The target is a YusW-like protein from Bacillaceae, possibly a single domain of it, with the sequence: MRKLTIITFAVYLCLFTIRAEASTLQNSFSFKCMVVSNGIEHEWEFSSPNEFEVENGNVVEKGERAKKEVEALFQHLEVTEIARVEELVKKMDSFGYQNAERFELKWMDASGRLYTWVWDENDQ

The starting design is a 67-residue minibinder with the sequence: QQQQELNENGRYVEDPLSEPMRAQFREARQALLEYKEEQGLSDDEAQYLIYQLYKAMRATAERIRQQ

A model of the two together, with the target as the first chain:
């Protein structure tokens, strides 16, 4: 291959690699996930750029611990606009929240579109 | 209120901005990203400004709808 062709191909590969990267929480405007597991409500919340909260029943946590847990959950769920709610619920199970009775996820992406997933065991 | 139906993925989508305002948001957001590069803003600083822009545009859109 000629040198110019090789350079052009390498640039395209780099661009495709960059575009293949998963969404990060820090590019989102907000994220709110709720699960009812064994009768207890758990919530994870992010508001851009750095507000984090976790609620377990009536116990509220903010700050660095909440940030780490919300970031870990968002990464674990692999949230995309095409995600299936049944797979998200299964991932809640593997995240430590078995026997889900209800699941809700609201995600506002970097462009301001709001995606809402809803799952209820009684609708299945 | 709950007029939207879930699709086969158990999901629905809302877009709070009208199409013309969404186009304006995209342009203004791009200008803020260029400003971030030019001024060396952190990711958090840029994201704060972008979200404030979005909130202002969303609030303006709501006010216009009420007229």
């Amino acid at each position: 291959m000629r040198k110019l062709t090789i350079i052009t191909f390498a640039v395209y590969l780099c661009l495709f690699t960059i575009r293949a990267e998963a969404s990060t929480l820090q590019n989102s405007f907000s994220f709110k996930c709720m699960v009812v597991s064994n009768g207890i409500e758990h919530e994870w919340e992010f508001s851009s750029p750095n507000e984090f909260e976790v609620e377990n029943g009536n116990v509220v946590e903010k700050g660095e611990r909440a940030k780490k847990e919300v970031e870990a959950l968002f990464q674990h769920l692999e949230v995309t606009e095409i995600a299936r709610v049944e797979e998200l619920v299964k991932k809640m199970d593997s995240f430590g929240y078995q026997n889900a009775e209800r699941f809700e996820l609201k995600w506002m992406d970097a462009s301001g579109r709001l995606y809402t997933w809803v799952w209820d065991e009684n609708d299945q | 209120q709950q007029q939207q139906e879930l699709n086969e993925n158990g999901r629905y989508v809302e877009d709070p901005l009208s199409e013309p305002m969404r186009a304006q948001f995209r342009e203004a957001r791009q200008a803020l990203l260029e400003y971030k590069e030019e001024q060396g803003l952190s990711d958090d600083e840029a994201q704060y400004l972008i979200y404030q822009l979005y909130k202002a545009m969303r609030a303006t859109a709501e006010r216009i709808r009420q007229q």

The site has two parts. In one, binder residues N9 to E14 run alongside the target strand spanning L114 to V118, pairing with it through backbone hydrogen bonds and reaching the nearby stretch from E81 to V85. In the other, two binder helices cover target F29, P49, M108 and the turn at S111 and G112. Between them, binder D15 forms a salt bridge with target R113. All structures and binding effects described here are computed, and none is measured. Each mutant is built from, and compared with, the best design so far, called the incumbent.

For the F25->S mutant, predicted affinity declines sharply. F25, on the binder's first helix, lies against target F29 and S111, whereas the serine mutant cannot be placed on the target with confidence. A small hydroxyl side chain is probably a poor substitute for a ring that covers another aromatic residue. The starting design remains the incumbent.

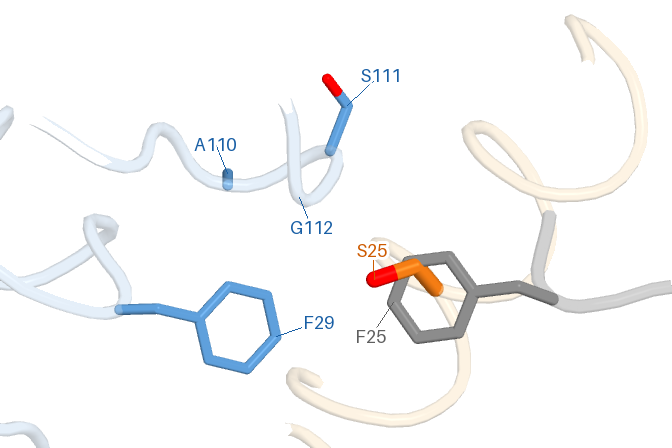
The F25->S edit, with the old side chain in gray, the new one in orange and target F29, A110, S111 and G112 in blue. Each close-up shows one of several predicted models, with close polar atoms joined by dashes; the text goes by what most predictions agree on, which may be fewer bonds.

With L6->Y/P16->E/Q47->A in place, modelled binding is weaker than for the incumbent. Binder loop residues L6 and P16 only graze the target, while Q47, on the second helix, contacts target N27 and P49 and hydrogen bonds to the N27 backbone. Alanine cannot make that bond, but the mutant has no reliable pose, and the loss cannot be assigned to any one edit.

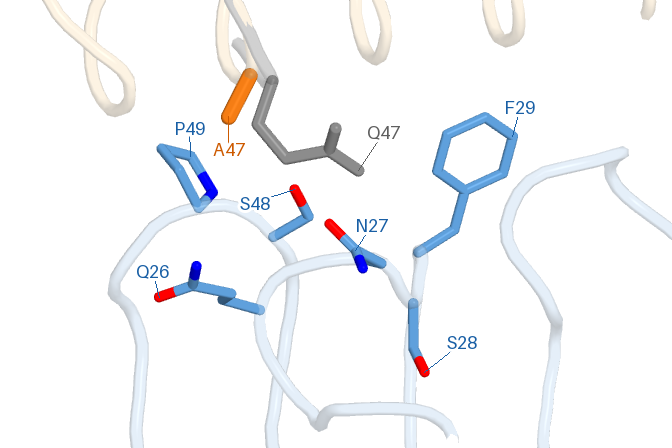
Q47->A near target N27, S28, F29 and P49, with the mutant laid onto the incumbent's pose.

If R11->Q is engineered into the binder's strand, the target is expected to find it a much tighter partner. Glutamine keeps the hydrogen bond to the backbone of target E81 and the contact with W117, while giving up arginine's packing against E81 and Y115. Binder N9 also gains a contact with target A83. A shorter, neutral donor may satisfy the same backbone group without confining a bulky charge at the interface. This mutant becomes the incumbent.

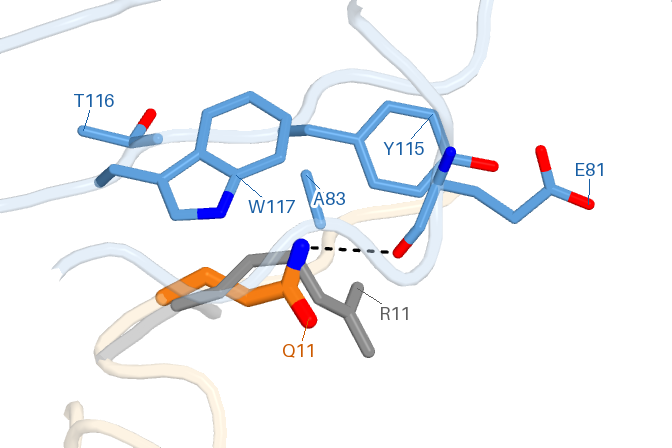
R11->Q among target E81, A83, Y115 and W117.

For the N9->R/V13->A/Y54->E mutant, computed affinity falls steeply. The loop arginine adds a contact with target I82, but alanine in the strand loses target Y115. On the second helix, glutamate retains target M108 and hydrogen bonds to S30, abandoning tyrosine's contacts with F29 and G112. The binder shifts, gaining some contacts elsewhere but losing the backbone bond between its E14 and target L114. Reduced nonpolar packing and frayed strand pairing could both contribute, and the edits are not kept.

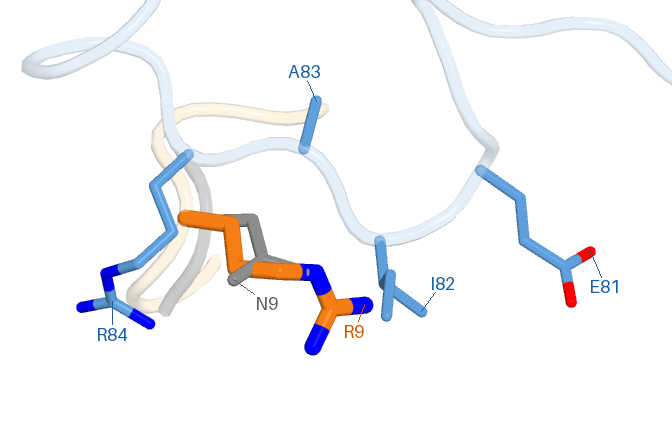
N9->R beside target E81, I82, A83 and R84.

With E14->F/Y51->W/Y54->L in place, binding is predicted to be weaker than for the incumbent. Phenylalanine preserves the backbone bond to target L114 but not the packing against it. On the second helix, both new residues still touch target F29, with tryptophan trading S48 for M108 and leucine losing M108 and the hydrogen bond to G112. Extra hydrophobicity is evidently not sufficient, although the individual effects remain unresolved.

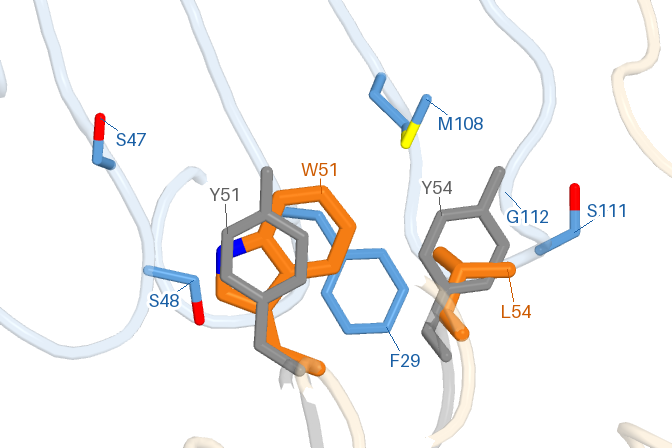
Y51->W and Y54->L with target F29, S48, M108 and G112.

If E14->Y/Y48->R/Y54->H is introduced, the target is expected to find the binder a tighter partner. Y14 keeps the backbone bond to target L114, R48 on the second helix still rests on target P49, and H54 contacts target F29 and G112. Binder V13 gains target R113, yet several interactions disappear, including position 14's packing on L114 and position 54's contact with M108 and hydrogen bond to G112. The contacts do not readily explain the gain. All three edits join Q11 in the new incumbent.

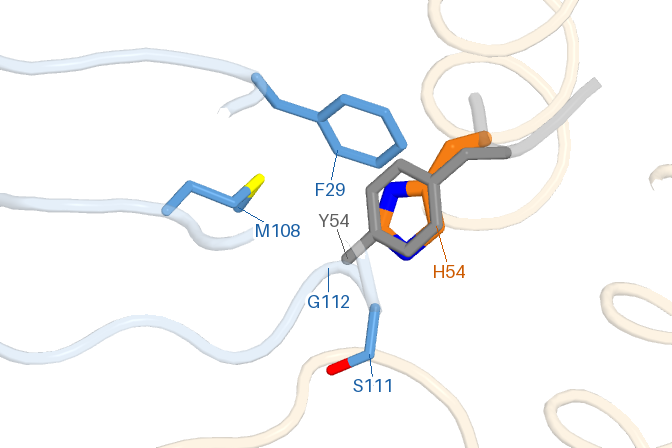
Y54->H with target F29, M108, S111 and G112.

For the Y12->L mutant, predicted affinity drops a long way. Both residues make the strand's backbone hydrogen bond with target T116, but only tyrosine also packs against that residue. Backbone pairing alone thus appears insufficient here, and a broad ring may reach across to the neighbouring strand in a way that leucine cannot. Y12 is retained.

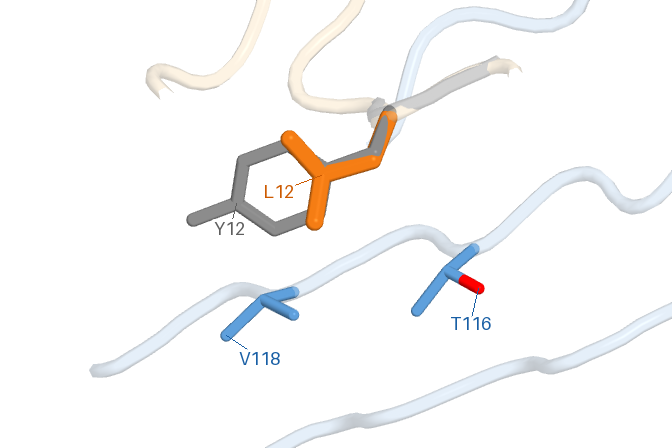
Y12->L opposite target T116 and V118.

With R58->H in place, computed binding is far weaker than for the incumbent. R58 extends from the binder's second helix to target M108, and with histidine there is no dependable model of the complex. A rigid ring may be harder to accommodate here than a flexible chain, though without a pose this is conjecture.

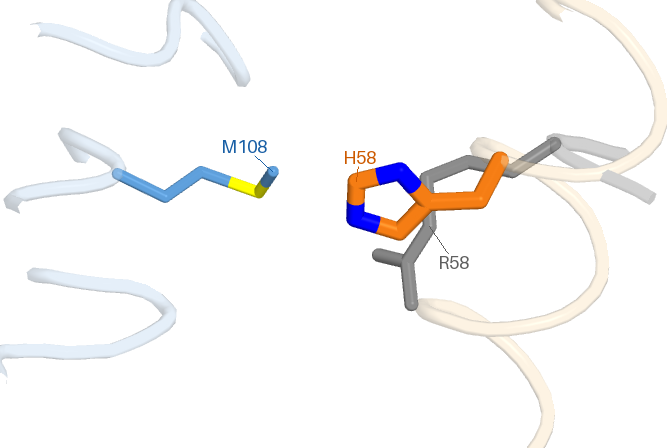
R58->H next to target M108.

If D44->G is engineered into the second helix, the binder is predicted to become a looser partner. Aspartate sits against target P49, which glycine hardly reaches, and binder Q47 moves its packing from P49 to target N27. Thinner coverage of the proline is a plausible cause, as is glycine's tendency to destabilize helices.

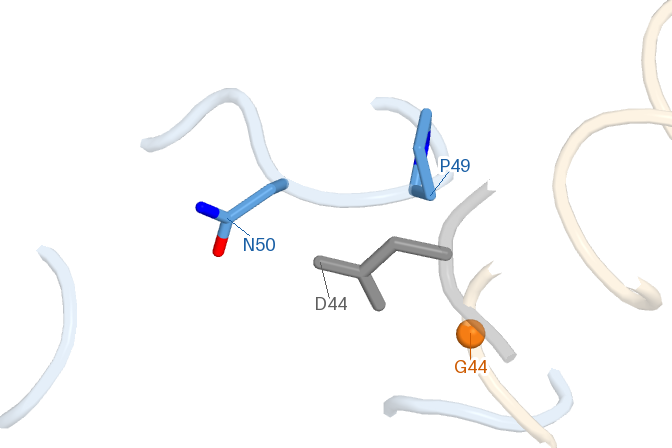
D44->G beside target P49 and N50.

For the D44->E mutant, modelled affinity holds about steady. Glutamate preserves the charge and the contact with target P49, and its extra length also reaches target N50. Taken with the glycine result, this suggests that a side chain against P49 is useful while further reach adds little. The incumbent keeps D44.

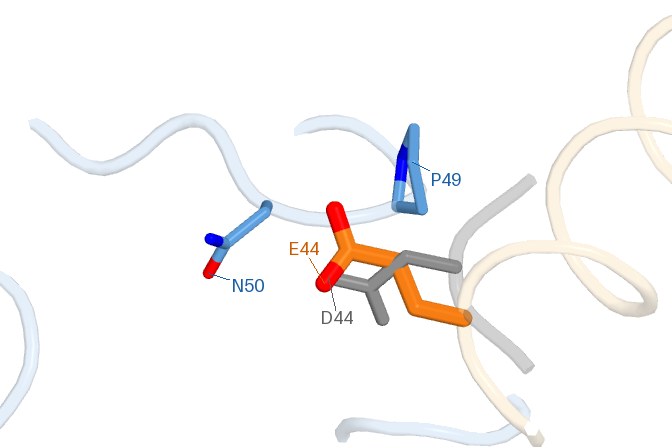
D44->E beside target P49 and N50.

With V13->A alone in place, predicted binding is much weaker than for the incumbent. Valine projects from the binder's strand onto target R113 and Y115, and trimming it leaves the binding mode uncertain. Its branched side chain both favors strand geometry and offers nonpolar surface to the tyrosine ring, so alanine probably falls short in both respects.

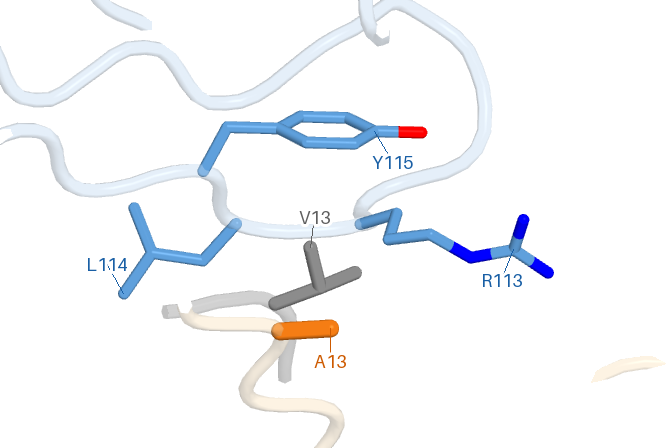
V13->A with target R113, L114 and Y115, the mutant superimposed on the incumbent's pose.

If V13->I is introduced, the target is expected to find the binder an essentially unchanged partner. Isoleucine touches the same target residues, R113 and Y115, and shares valine's beta branching. The position appears to need this kind of side chain and to tolerate an extra carbon without profiting from it. V13 stays.

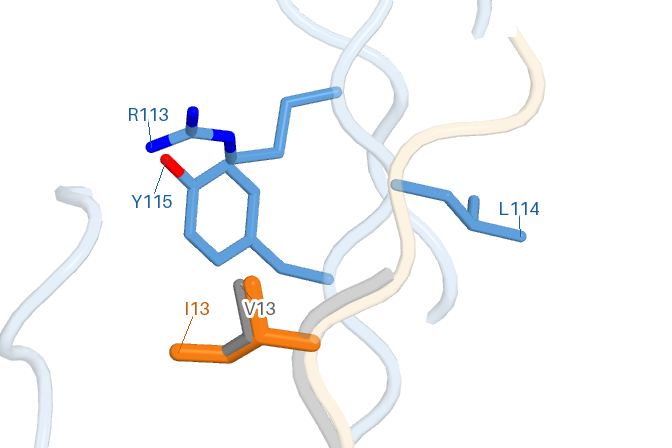
V13->I with target R113, L114 and Y115.

For the Q11->R mutant, computed affinity declines severely. The edit restores the starting residue in place of a glutamine that bonds to the backbone of target E81 and lies against W117, and no convincing pose results. The preference for glutamine over arginine therefore holds in both backgrounds, consistent with a spot that suits a compact, neutral donor.

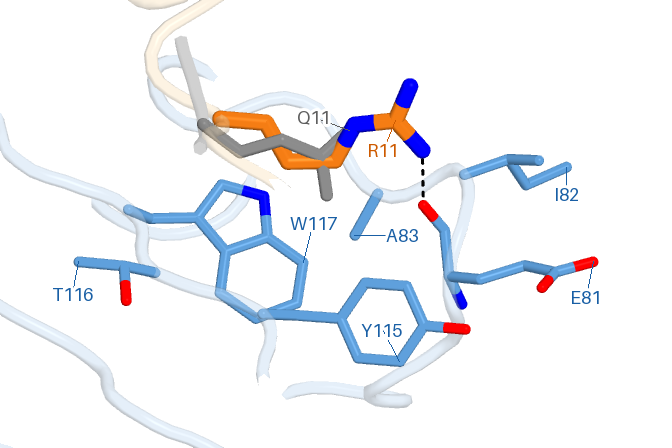
Q11->R among target E81, A83, Y115 and W117.

With N9->W in place, modelled binding is far weaker than for the incumbent. From the loop preceding the binder's strand, tryptophan keeps the backbone bond with target V85 and the contact with R84. It exchanges target A83 for packing and a hydrogen bond at I82, so the contacts alone do not account for so large a loss. The bulky indole may fit poorly where the two backbones approach closely.

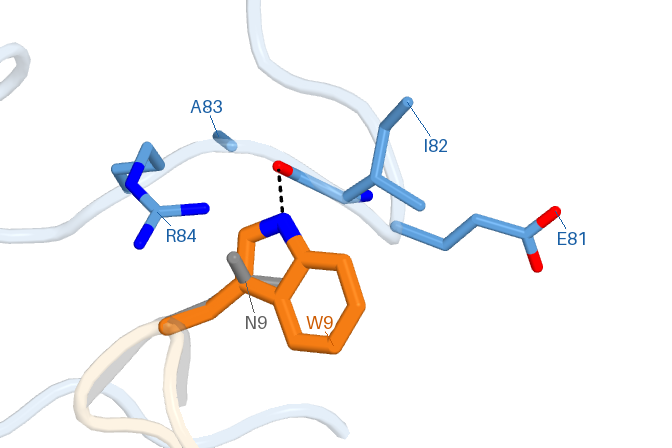
N9->W beside target E81, I82, A83 and R84.

If R58->M is engineered into the second helix, the binder is predicted to be a much looser partner. Methionine might seem a natural replacement for arginine against target M108, yet the mutant adopts no well-defined position on the target. Since methionine is flexible, the rigidity suggested for histidine cannot be a general explanation at this position.

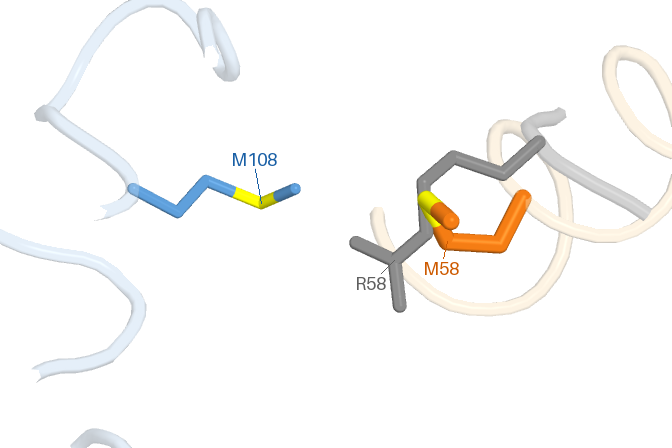
R58->M next to target M108, with the mutant laid onto the incumbent's pose.

For the Y14->E mutant, predicted affinity falls sharply. Y14 pairs with target L114 through its backbone, and restoring the starting glutamate leaves no trustworthy pose. This isolates tyrosine as important in the present background, though the contacts do not show why, since glutamate makes the same bond in earlier designs. Tyrosine's greater preference for strand conformations may help hold the pairing together.

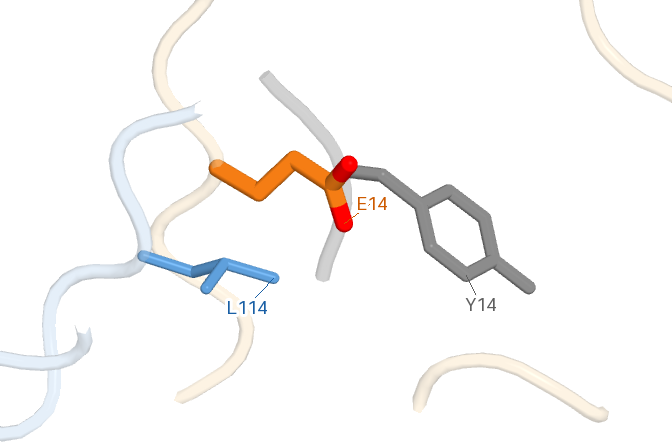
Y14->E opposite target L114.

With D15->Q in place, binding is computed to be much weaker than for the incumbent. D15, in the loop after the binder's strand, forms the salt bridge with target R113, and the glutamine mutant cannot be positioned reliably. Loss of the negative charge is the likely cause, particularly as the binder's own R22 lies near the same target arginine, although the edit also lengthens the side chain.

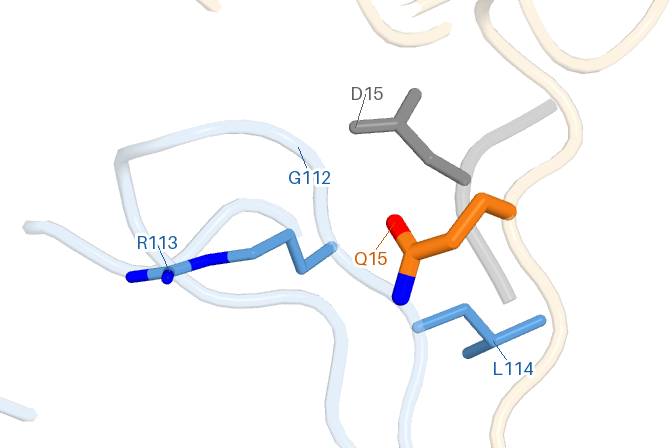
D15->Q with target G112, R113 and L114.

If P16->H is introduced into the same loop, the target is expected to find the binder a far looser partner. Proline only brushes target M108 and G112, yet its replacement leaves the arrangement of the complex in doubt. Such light contact explains little. Proline may instead restrain the loop that presents D15, or histidine may be too large for the space.

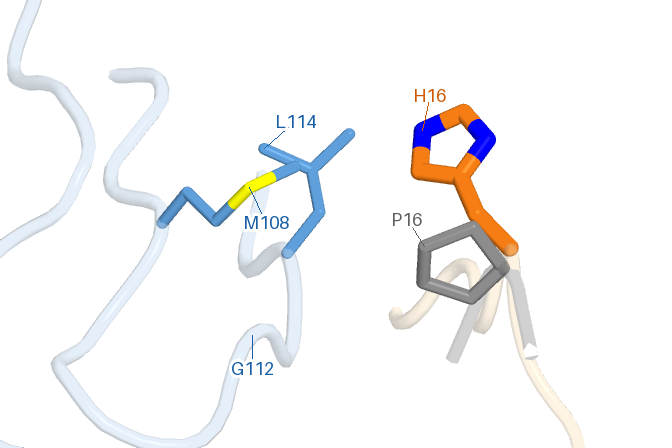
P16->H near target M108, G112 and L114.

For the R58->A mutant, predicted affinity improves. Alanine gives up arginine's contact with target M108 and makes no persistent contact of its own, while binder H54, one helical turn away, now packs against M108. A small residue may leave room for H54 to settle there, which arginine, histidine and methionine would not, although this does not explain why arginine fares so much better than the other two. This mutant becomes the incumbent.

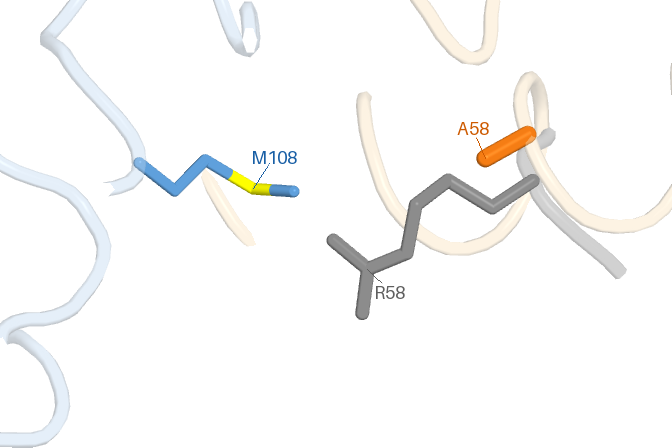
R58->A next to target M108.

The best design of the series carries R11->Q/E14->Y/Y48->R/Y54->H/R58->A. Its interface is modelled with confidence, and it is predicted to bind far better than the starting design. Its sequence is: QQQQELNENGQYVYDPLSEPMRAQFREARQALLEYKEEQGLSDDEAQRLIYQLHKAMAATAERIRQQ

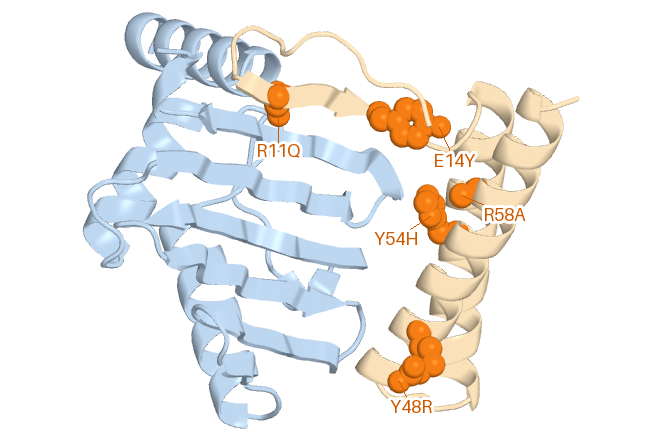
The whole final complex, with the target in pale blue, the binder in pale orange and the side chains that differ from the start as orange spheres.

The predictions favor a binder that pairs a strand with target L114 to V118 and supports that pairing with suitable side chains. On the binder, these are a compact asparagine at position 9, a neutral glutamine at 11 for the backbone of target E81, tyrosines at 12 and 14, and valine or isoleucine at 13 against target Y115. The following loop does best with aspartate at 15, facing target R113, and proline at 16.

On the helical side, the favored design surrounds target F29 with binder F25, I50, Y51 and H54, of which only F25 is tested alone. It covers target P49 with aspartate or glutamate at 44, alongside binder Q47 and R48, and has alanine at 58 near target M108. R48 and H54 arrive together with Y14, so their separate value is unknown. The predictions argue against shrinking positions 13, 25 or 44, neutralizing 15, and placing tryptophan at 9, arginine at 11, leucine at 12, glutamate at 14, histidine at 16, or histidine or methionine at 58.